# Interface edits in a minibinder against a bacterial YdhG-like protein

The target was a bacterial YdhG-like domain-containing protein.

Target sequence: MNNANVLMVDEKYQSYPEGIRDKLLSLRRLVIDVSKKIDLPAQVQETLNANEPSFVVDGGSPIRIDWKSQTPNQYAMYFQCKTKLVDTFKELYDDTFRFDDDKGIVFTVDDDIATRELAHCISLSLRYHQIKHLPLLGV

Starting minibinder sequence: MSKYDKFLDRIIIYGEDPSKMTEEEKKFFEEFQKFFHKNRKKYPGGLKATYEAFVKEYKKENQ

The two are predicted to dock like this:
Amino acid sequence: MNNANVLMVDEKYQSYPEGIRDKLLSLRRLVIDVSKKIDLPAQVQETLNANEPSFVVDGGSPIRIDWKSQTPNQYAMYFQCKTKLVDTFKELYDDTFRFDDDKGIVFTVDDDIATRELAHCISLSLRYHQIKHLPLLGV
Amino acid sequence: MSKYDKFLDRIIIYGEDPSKMTEEEKKFFEEFQKFFHKNRKKYPGGLKATYEAFVKEYKKENQ
């Protein structure tokens, strides 16, 4: 990852309100931690996609995170809608997470995050192309 | 953290290379997959709750 890309992403995180920034940085940390525990062909790269922090890796499906001022008490993790990721997450974790249609998982700033379950969703996205042929993505 | 909790993380959550599983682990995982696909809507709490139910039954049958 080049220096210009790092600076752009860091500036984006600094642009969020402080309490929200801490929540999004926790999501960023979890994506990176999960990426270090799974056997990936390359390192996860972080960039901006449509002005949202985006995590990209060969063999995986991109993950994005963001906060919108229109819903100030919520933040989210987004997954590619053309995959079966969110449908699979609903089968696995319908009682655990709140979903934004087929786009992603929504968090409220006051909620505790089910971290192990979210790590699983992140892992499935980062491994997507290796597992996309399996029922329930290999569960 | 039990060996069953470690297995959940290693294999199911993080997808460790299947070729690294022992024969006992492969049998365990195959049985879990059958149990999960049959029972995934029976347990509130999703994957974790279903896994815990499976582990309880597996221990009874293999102890």

All structures and binding changes described here were predicted by computation, and none was measured.

## Helices 1 and 2 of the binder

The first step made Y14W in helix 1, where the binder's tyrosine lay against target residues V34, K37 and I38. The variant's predicted binding underperformed that of the starting design, which remained the current lead. The tryptophan kept V34 and K37 but exchanged I38 for A119 and S123, and binder I13 lost its backbone hydrogen bond to target R127. The larger ring may have fitted only by disturbing its neighbor.

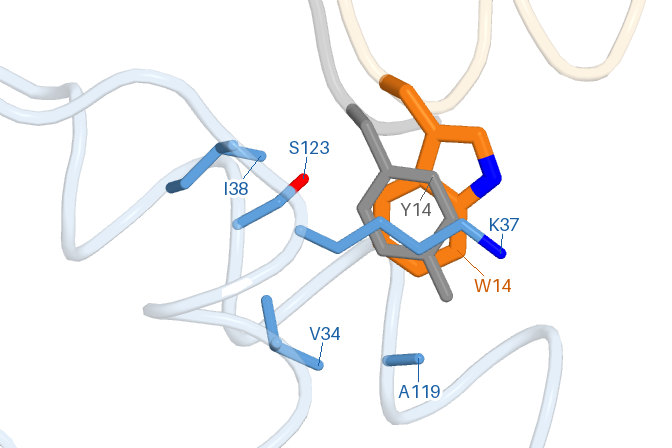
Y14W beside target V34, K37, I38, A119 and S123, with the old side chain in gray, the new one in orange and target residues in blue. Dashes in these pictures mark polar contacts in a single prediction; the text counts only contacts that most of the models share.

I12K changed a helix 1 residue whose backbone was hydrogen-bonded to target H120. With this edit, the binder's modelled hold on the target was essentially unchanged, and I12 was retained. The lysine rested against H120 in a shifted pose. Binder D5 gained target R116, and L8 gained R116 and E117, while binder I13 and Y14 lost some contacts. These gains and losses probably offset each other.

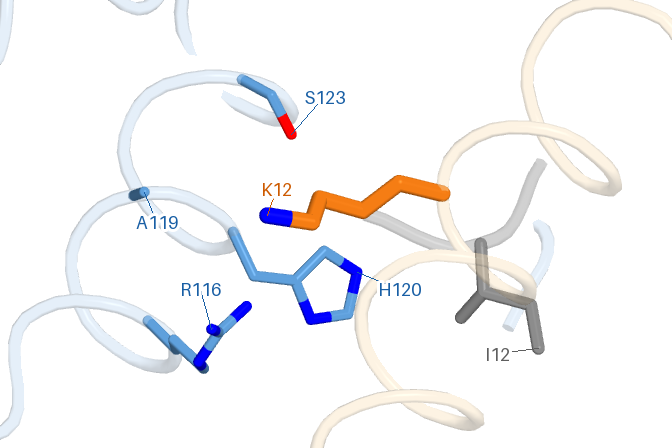
I12K with target R116, A119, H120 and S123.

In helix 2, H37W replaced a histidine that touched target P135 and L136 and hydrogen-bonded to the backbone of V139. The edit undermined the predicted interaction and was discarded. Tryptophan preserved the hydrogen bond and the L136 contact but traded P135 for E91, suggesting that the bulkier ring sat less well against this target loop.

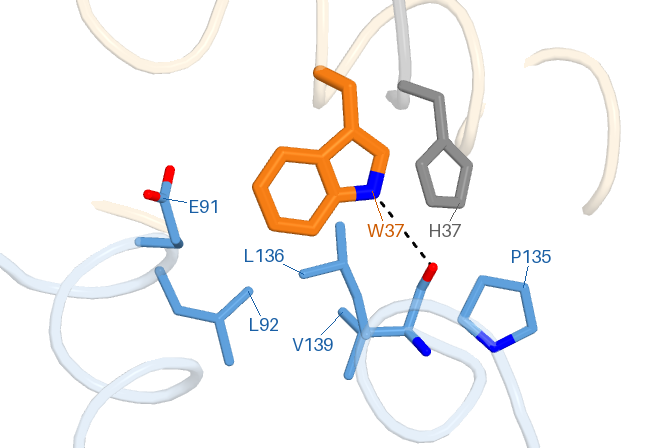
H37W with target E91, L92, P135, L136 and V139.

F36L altered the adjacent phenylalanine, which contacted the target's hydrophobic L92, L136 and V139. The variant's affinity was estimated to be higher than that of the starting design, and it became the current lead. Leucine kept L136 and V139 but no longer reached L92, while binder L47 gained contact with V139. Removing the rigid ring may have let the surrounding residues settle together more easily.

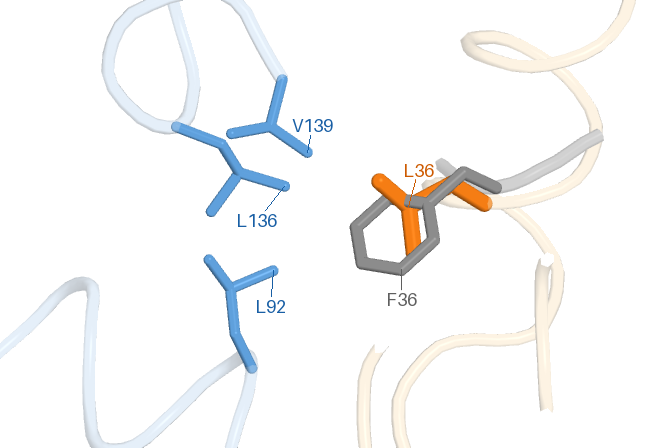
F36L with target L92, L136 and V139.

## The start of helix 3

L47E placed an acid where the binder's leucine lay against target Y93 and V139 and shared a backbone-to-backbone hydrogen bond with L92. Its computed effect on binding was strongly unfavorable, and the leucine stayed. The variant could not be placed reliably on the target, so its contacts were unknown. A likely cause was the cost of stripping water from a charged group to bury it in a nonpolar patch.

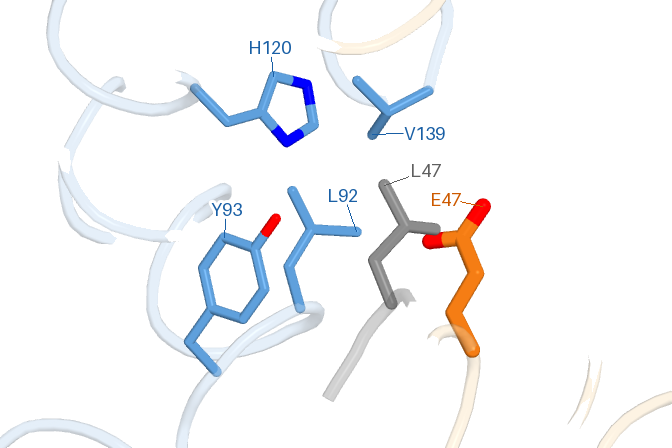
L47E with target L92, Y93, H120 and V139.

K48T replaced a binder lysine whose positive charge sat close to that of target R116. In predicted binding, the variant far outperformed the current lead and took its place, carrying F36L with it. Threonine touched target E117 and hydrogen-bonded to it. Binder L8 also gained target R116 and binder L47 gained L92, although L36 lost target L136. The edit probably both relieved a charge repulsion and supplied a short polar partner for E117.

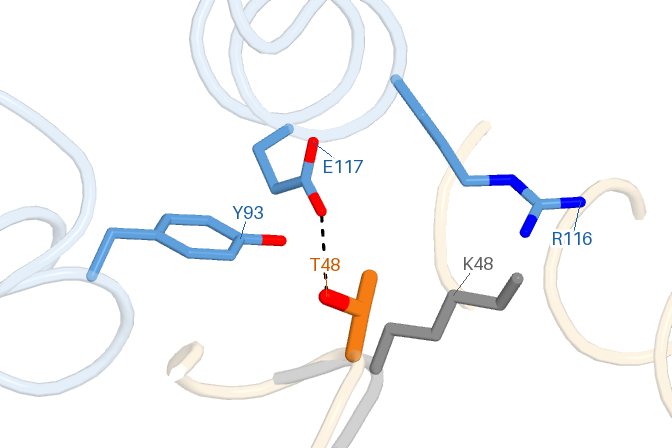
K48T with target Y93, R116 and E117.

The next step combined L47P and T48S. The leucine contacted target L92, Y93 and V139, and the threonine bonded to E117. With both edits, the modelled hold loosened sharply, and neither was kept. Proline touched the same residues but, having no amide hydrogen, lost the backbone bond to L92, and serine only grazed R116 and E117. Binder I13 also lost its bond to target R127. Either edit could have caused the decline.

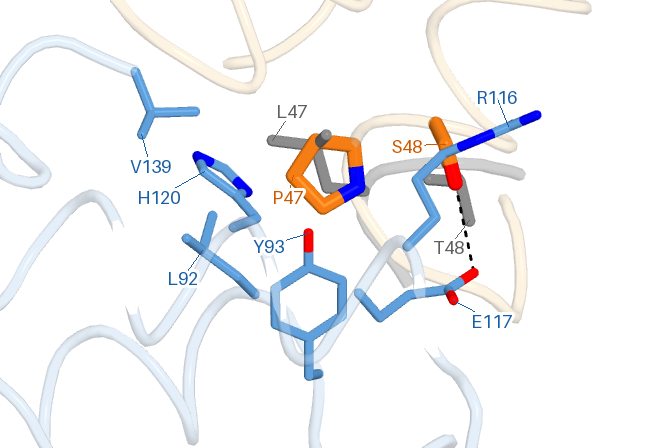
L47P and T48S with target L92, Y93, R116, E117, H120 and V139.

## The edge of helix 2 and the end of helix 1

F32Y added a hydroxyl to a helix 2 ring that only brushed target V139. The edit severely undermined the predicted interaction and was dropped. Tyrosine made the same marginal contact, so the interface contacts did not explain the result. One possibility was that the polar hydroxyl disturbed the binder's own packing.

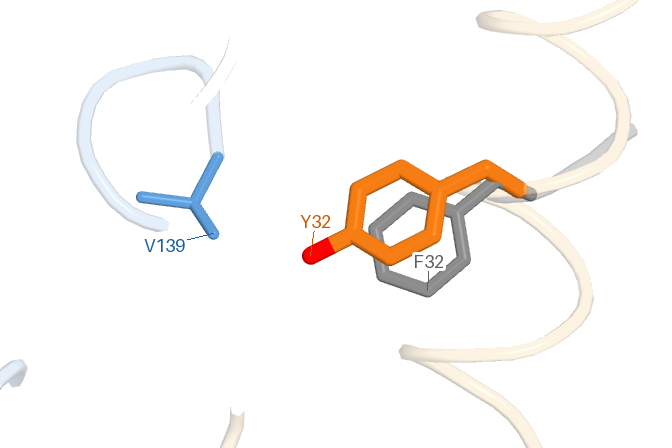
F32Y with target V139.

E31K reversed the charge of a helix 2 residue that had no persistent contact with the target. The variant's affinity was estimated to be close to that of the current lead, which was retained. Lysine also stayed clear of the target, although binder I13 gained target A119. The position was probably too remote for its charge to matter much.

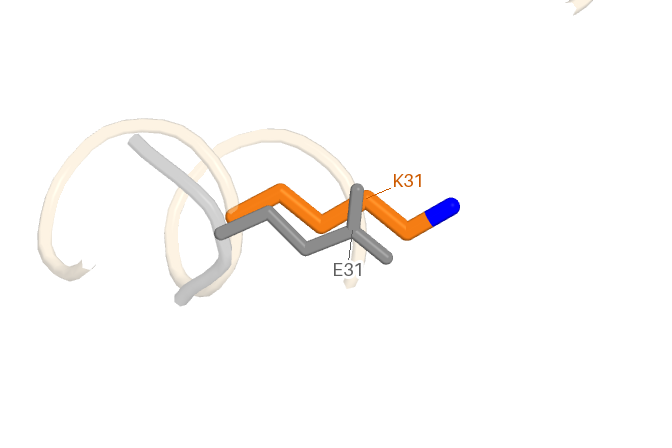
E31K, with no target residue near enough to be drawn.

I13Q and G15D were then made together. Binder I13 rested on target H120 and bonded through its backbone to S123 and R127, while G15, in the following loop, skimmed R127. The computed effect on binding was strongly unfavorable, and the pair was rejected. No reliable bound arrangement emerged. Losing a hydrophobic side chain and restricting a flexible glycine could both have contributed, but this step did not separate them.

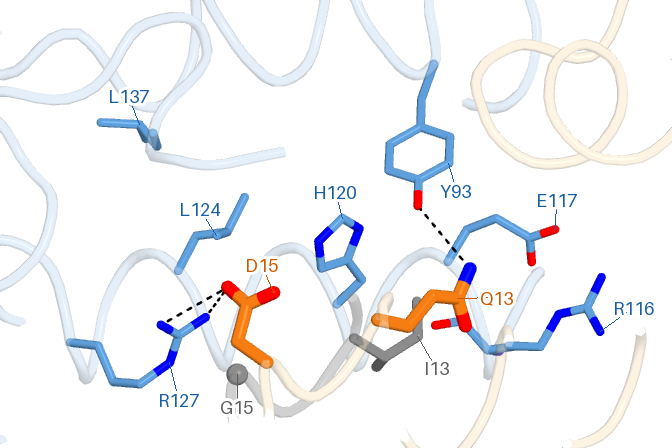
I13Q and G15D with target Y93, R116, E117, H120, L124, R127 and L137.

## The periphery and the patch around target V139

One step paired D5E in helix 1 with A49G in helix 3. The aspartate made only glancing contact with target R116, and the alanine had no lasting target contact. The variant outperformed the current lead in predicted binding, and both edits were carried forward alongside F36L and K48T. Neither new residue engaged the target steadily, though binder I13 gained target A119. The benefit may have been indirect and could not be assigned to either edit.

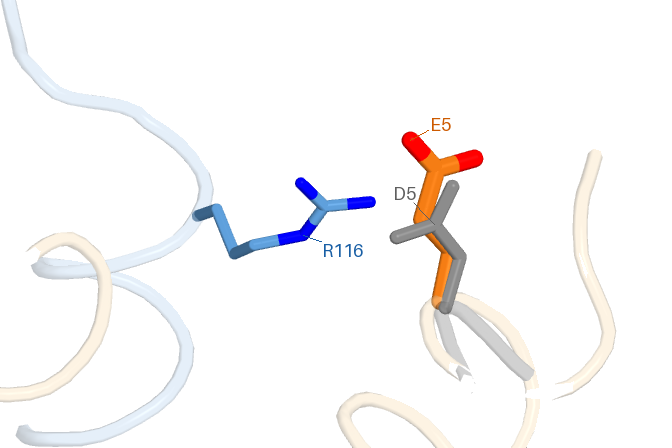
D5E with target R116.

L36A and Y43F changed a leucine that touched target V139 and a loop tyrosine at the fringe of target D95. With these edits, the predicted hold was about the same, and they were not adopted. Alanine made no stable target contact, binder Q33 lost its packing against V139, and phenylalanine still only grazed D95. Direct contact from position 36 therefore seemed to contribute little.

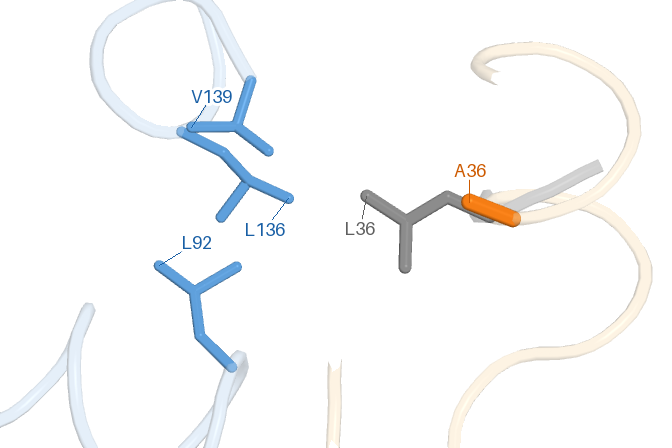
L36A with target L92, L136 and V139.

Y14F was combined with L47F. The tyrosine lay against target V34, K37 and I38, and the leucine against L92, Y93, H120 and V139. Together the edits greatly undermined the modelled interaction, and the current lead stood. Both phenylalanines kept their predecessors' partners, but binder I12 lost its backbone bond to target H120 and I13 lost target A119. A larger ring at position 47 might have crowded H120, although a role for the missing tyrosine hydroxyl could not be excluded.

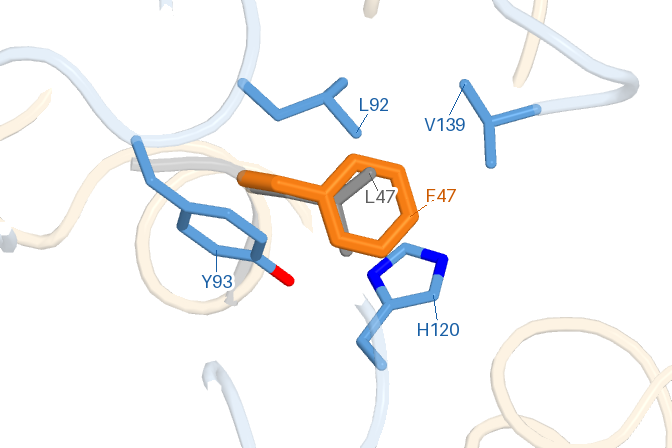
L47F with target L92, Y93, H120 and V139.

## The surface from target R116 to V139

M1Q changed the binder's N-terminal residue, which was in only faint contact with target R116. The variant's affinity was estimated to be close to that of the current lead, and methionine was kept. Glutamine was equally peripheral, consistent with a chain end that contributed little to the interface.

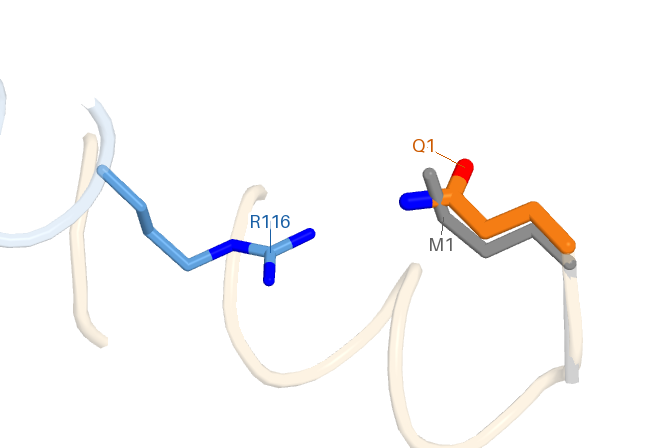
M1Q with target R116.

I13Q was next made alone. In the current lead, the isoleucine nestled against target R116, A119 and H120, with its backbone bonded to S123. The predicted effect on binding was unfavorable, and the edit was set aside. Glutamine kept R116, H120 and the S123 bond and added a backbone bond to R127. However, the A119 contact passed to binder Y14, and binder L8 lost target R116. A compact nonpolar side chain apparently mattered more than the extra bond. The steeper decline with the earlier pair suggested that G15D had added harm, though the lead had changed since then.

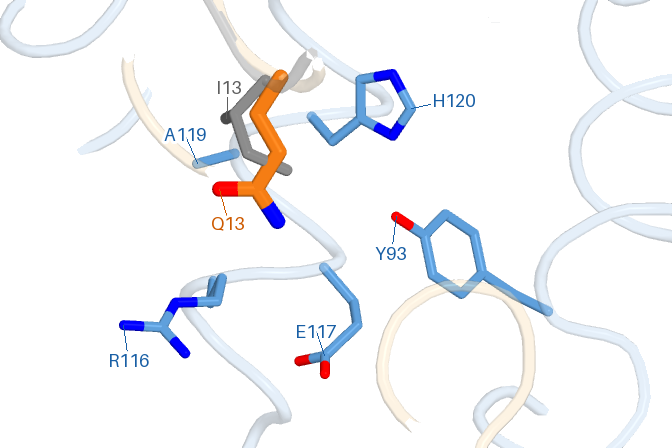
I13Q with target Y93, R116, E117, A119 and H120.

L47A shortened the side chain that contacted target L92, Y93, H120 and V139. The variant's computed binding paralleled that of the current lead, which stayed in place. Alanine lost H120 and V139 but kept L92, Y93 and the backbone bond to L92, while binder T48 gained target Y93. Leucine's full bulk thus appeared dispensable when the replacement was small, nonpolar and able to form that bond.

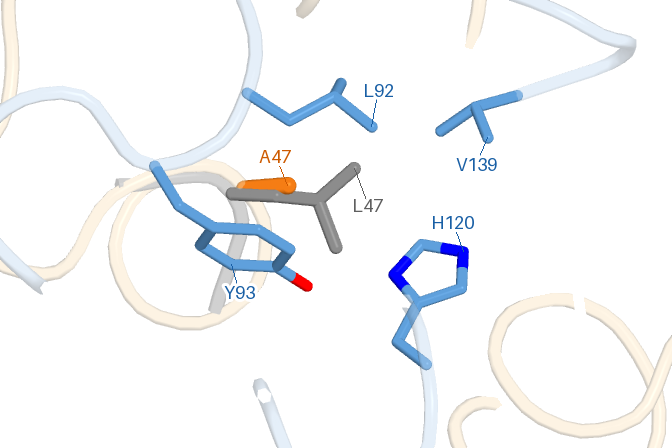
L47A with target L92, Y93, H120 and V139.

L36I moved the branch point of the side chain that rested against target V139. With this edit, the expected hold on the target was practically unchanged, and leucine was retained. Isoleucine only just reached V139, and binder K41 gained a salt bridge with target D94. As with alanine, the result suggested that position 36 tolerated different aliphatic shapes.

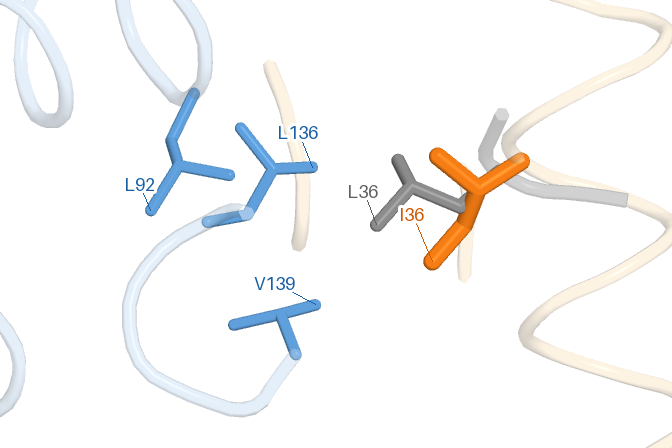
L36I with target L92, L136 and V139.

I13Y and H37Y put tyrosines in helices 1 and 2. The isoleucine contacted target R116, A119 and H120, and the histidine bonded to the backbone of target V139. The pair undermined the predicted interaction and was not kept. Y13 lost A119 while adding a backbone bond to R127, and Y37 exchanged the V139 bond for contact with L136. Binder F29 gained target V139, but L8 lost target R116. The changes at position 13 resembled those of I13Q, yet either tyrosine could have been responsible.

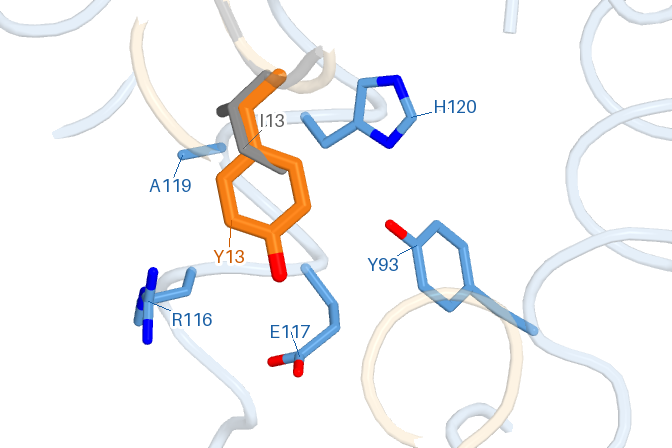
I13Y with target Y93, R116, E117, A119 and H120.

## The interface as a whole

The best design carried D5E, F36L, K48T and A49G. Its predicted binding was far better than that of the starting design, and its interface was modelled with confidence.

Final sequence: MSKYEKFLDRIIIYGEDPSKMTEEEKKFFEEFQKFLHKNRKKYPGGLTGTYEAFVKEYKKENQ

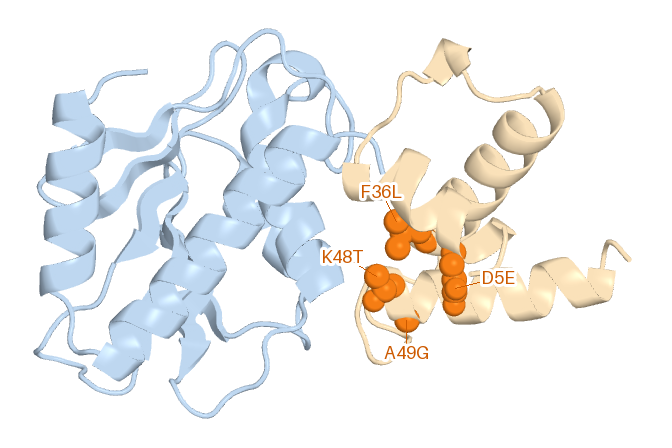
The final complex, with the target in pale blue, the binder in pale orange and the side chains that differ from the start as orange spheres.

At the start of binder helix 3, the predictions favored threonine at position 48, bonded to target E117, over a lysine facing target R116. Position 47 suited leucine or alanine, with a backbone amide free to bond to target L92. Glutamate there was strongly disfavored. Proline and phenylalanine also warranted caution, although each was tried only with another edit.

In helix 1, the predictions favored isoleucine at position 13, against target R116, A119 and H120, over polar glutamine. At position 14, against target V34, K37 and I38, they favored tyrosine over tryptophan. In helix 2, they preferred an aliphatic residue to phenylalanine at 36, histidine to tryptophan at 37, and phenylalanine to tyrosine at 32. Positions 1 and 31 tolerated the edits tried, and E5 and G49 were supported only as a pair.

Polar contacts that were never edited completed the modelled interface. Binder D9 formed a salt bridge with target R116, and binder R40 and K41 did so with target E91. Binder Q33 bonded to the target backbone at G138 and V139, and the backbone of binder G45 and G46 bonded to target D95. Overall, the predictions favored modestly sized nonpolar side chains at positions 13, 36 and 47 and a short hydrogen-bonding residue at 48, while disfavoring buried charge, like charge near target R116 and larger rings at the contact positions tested.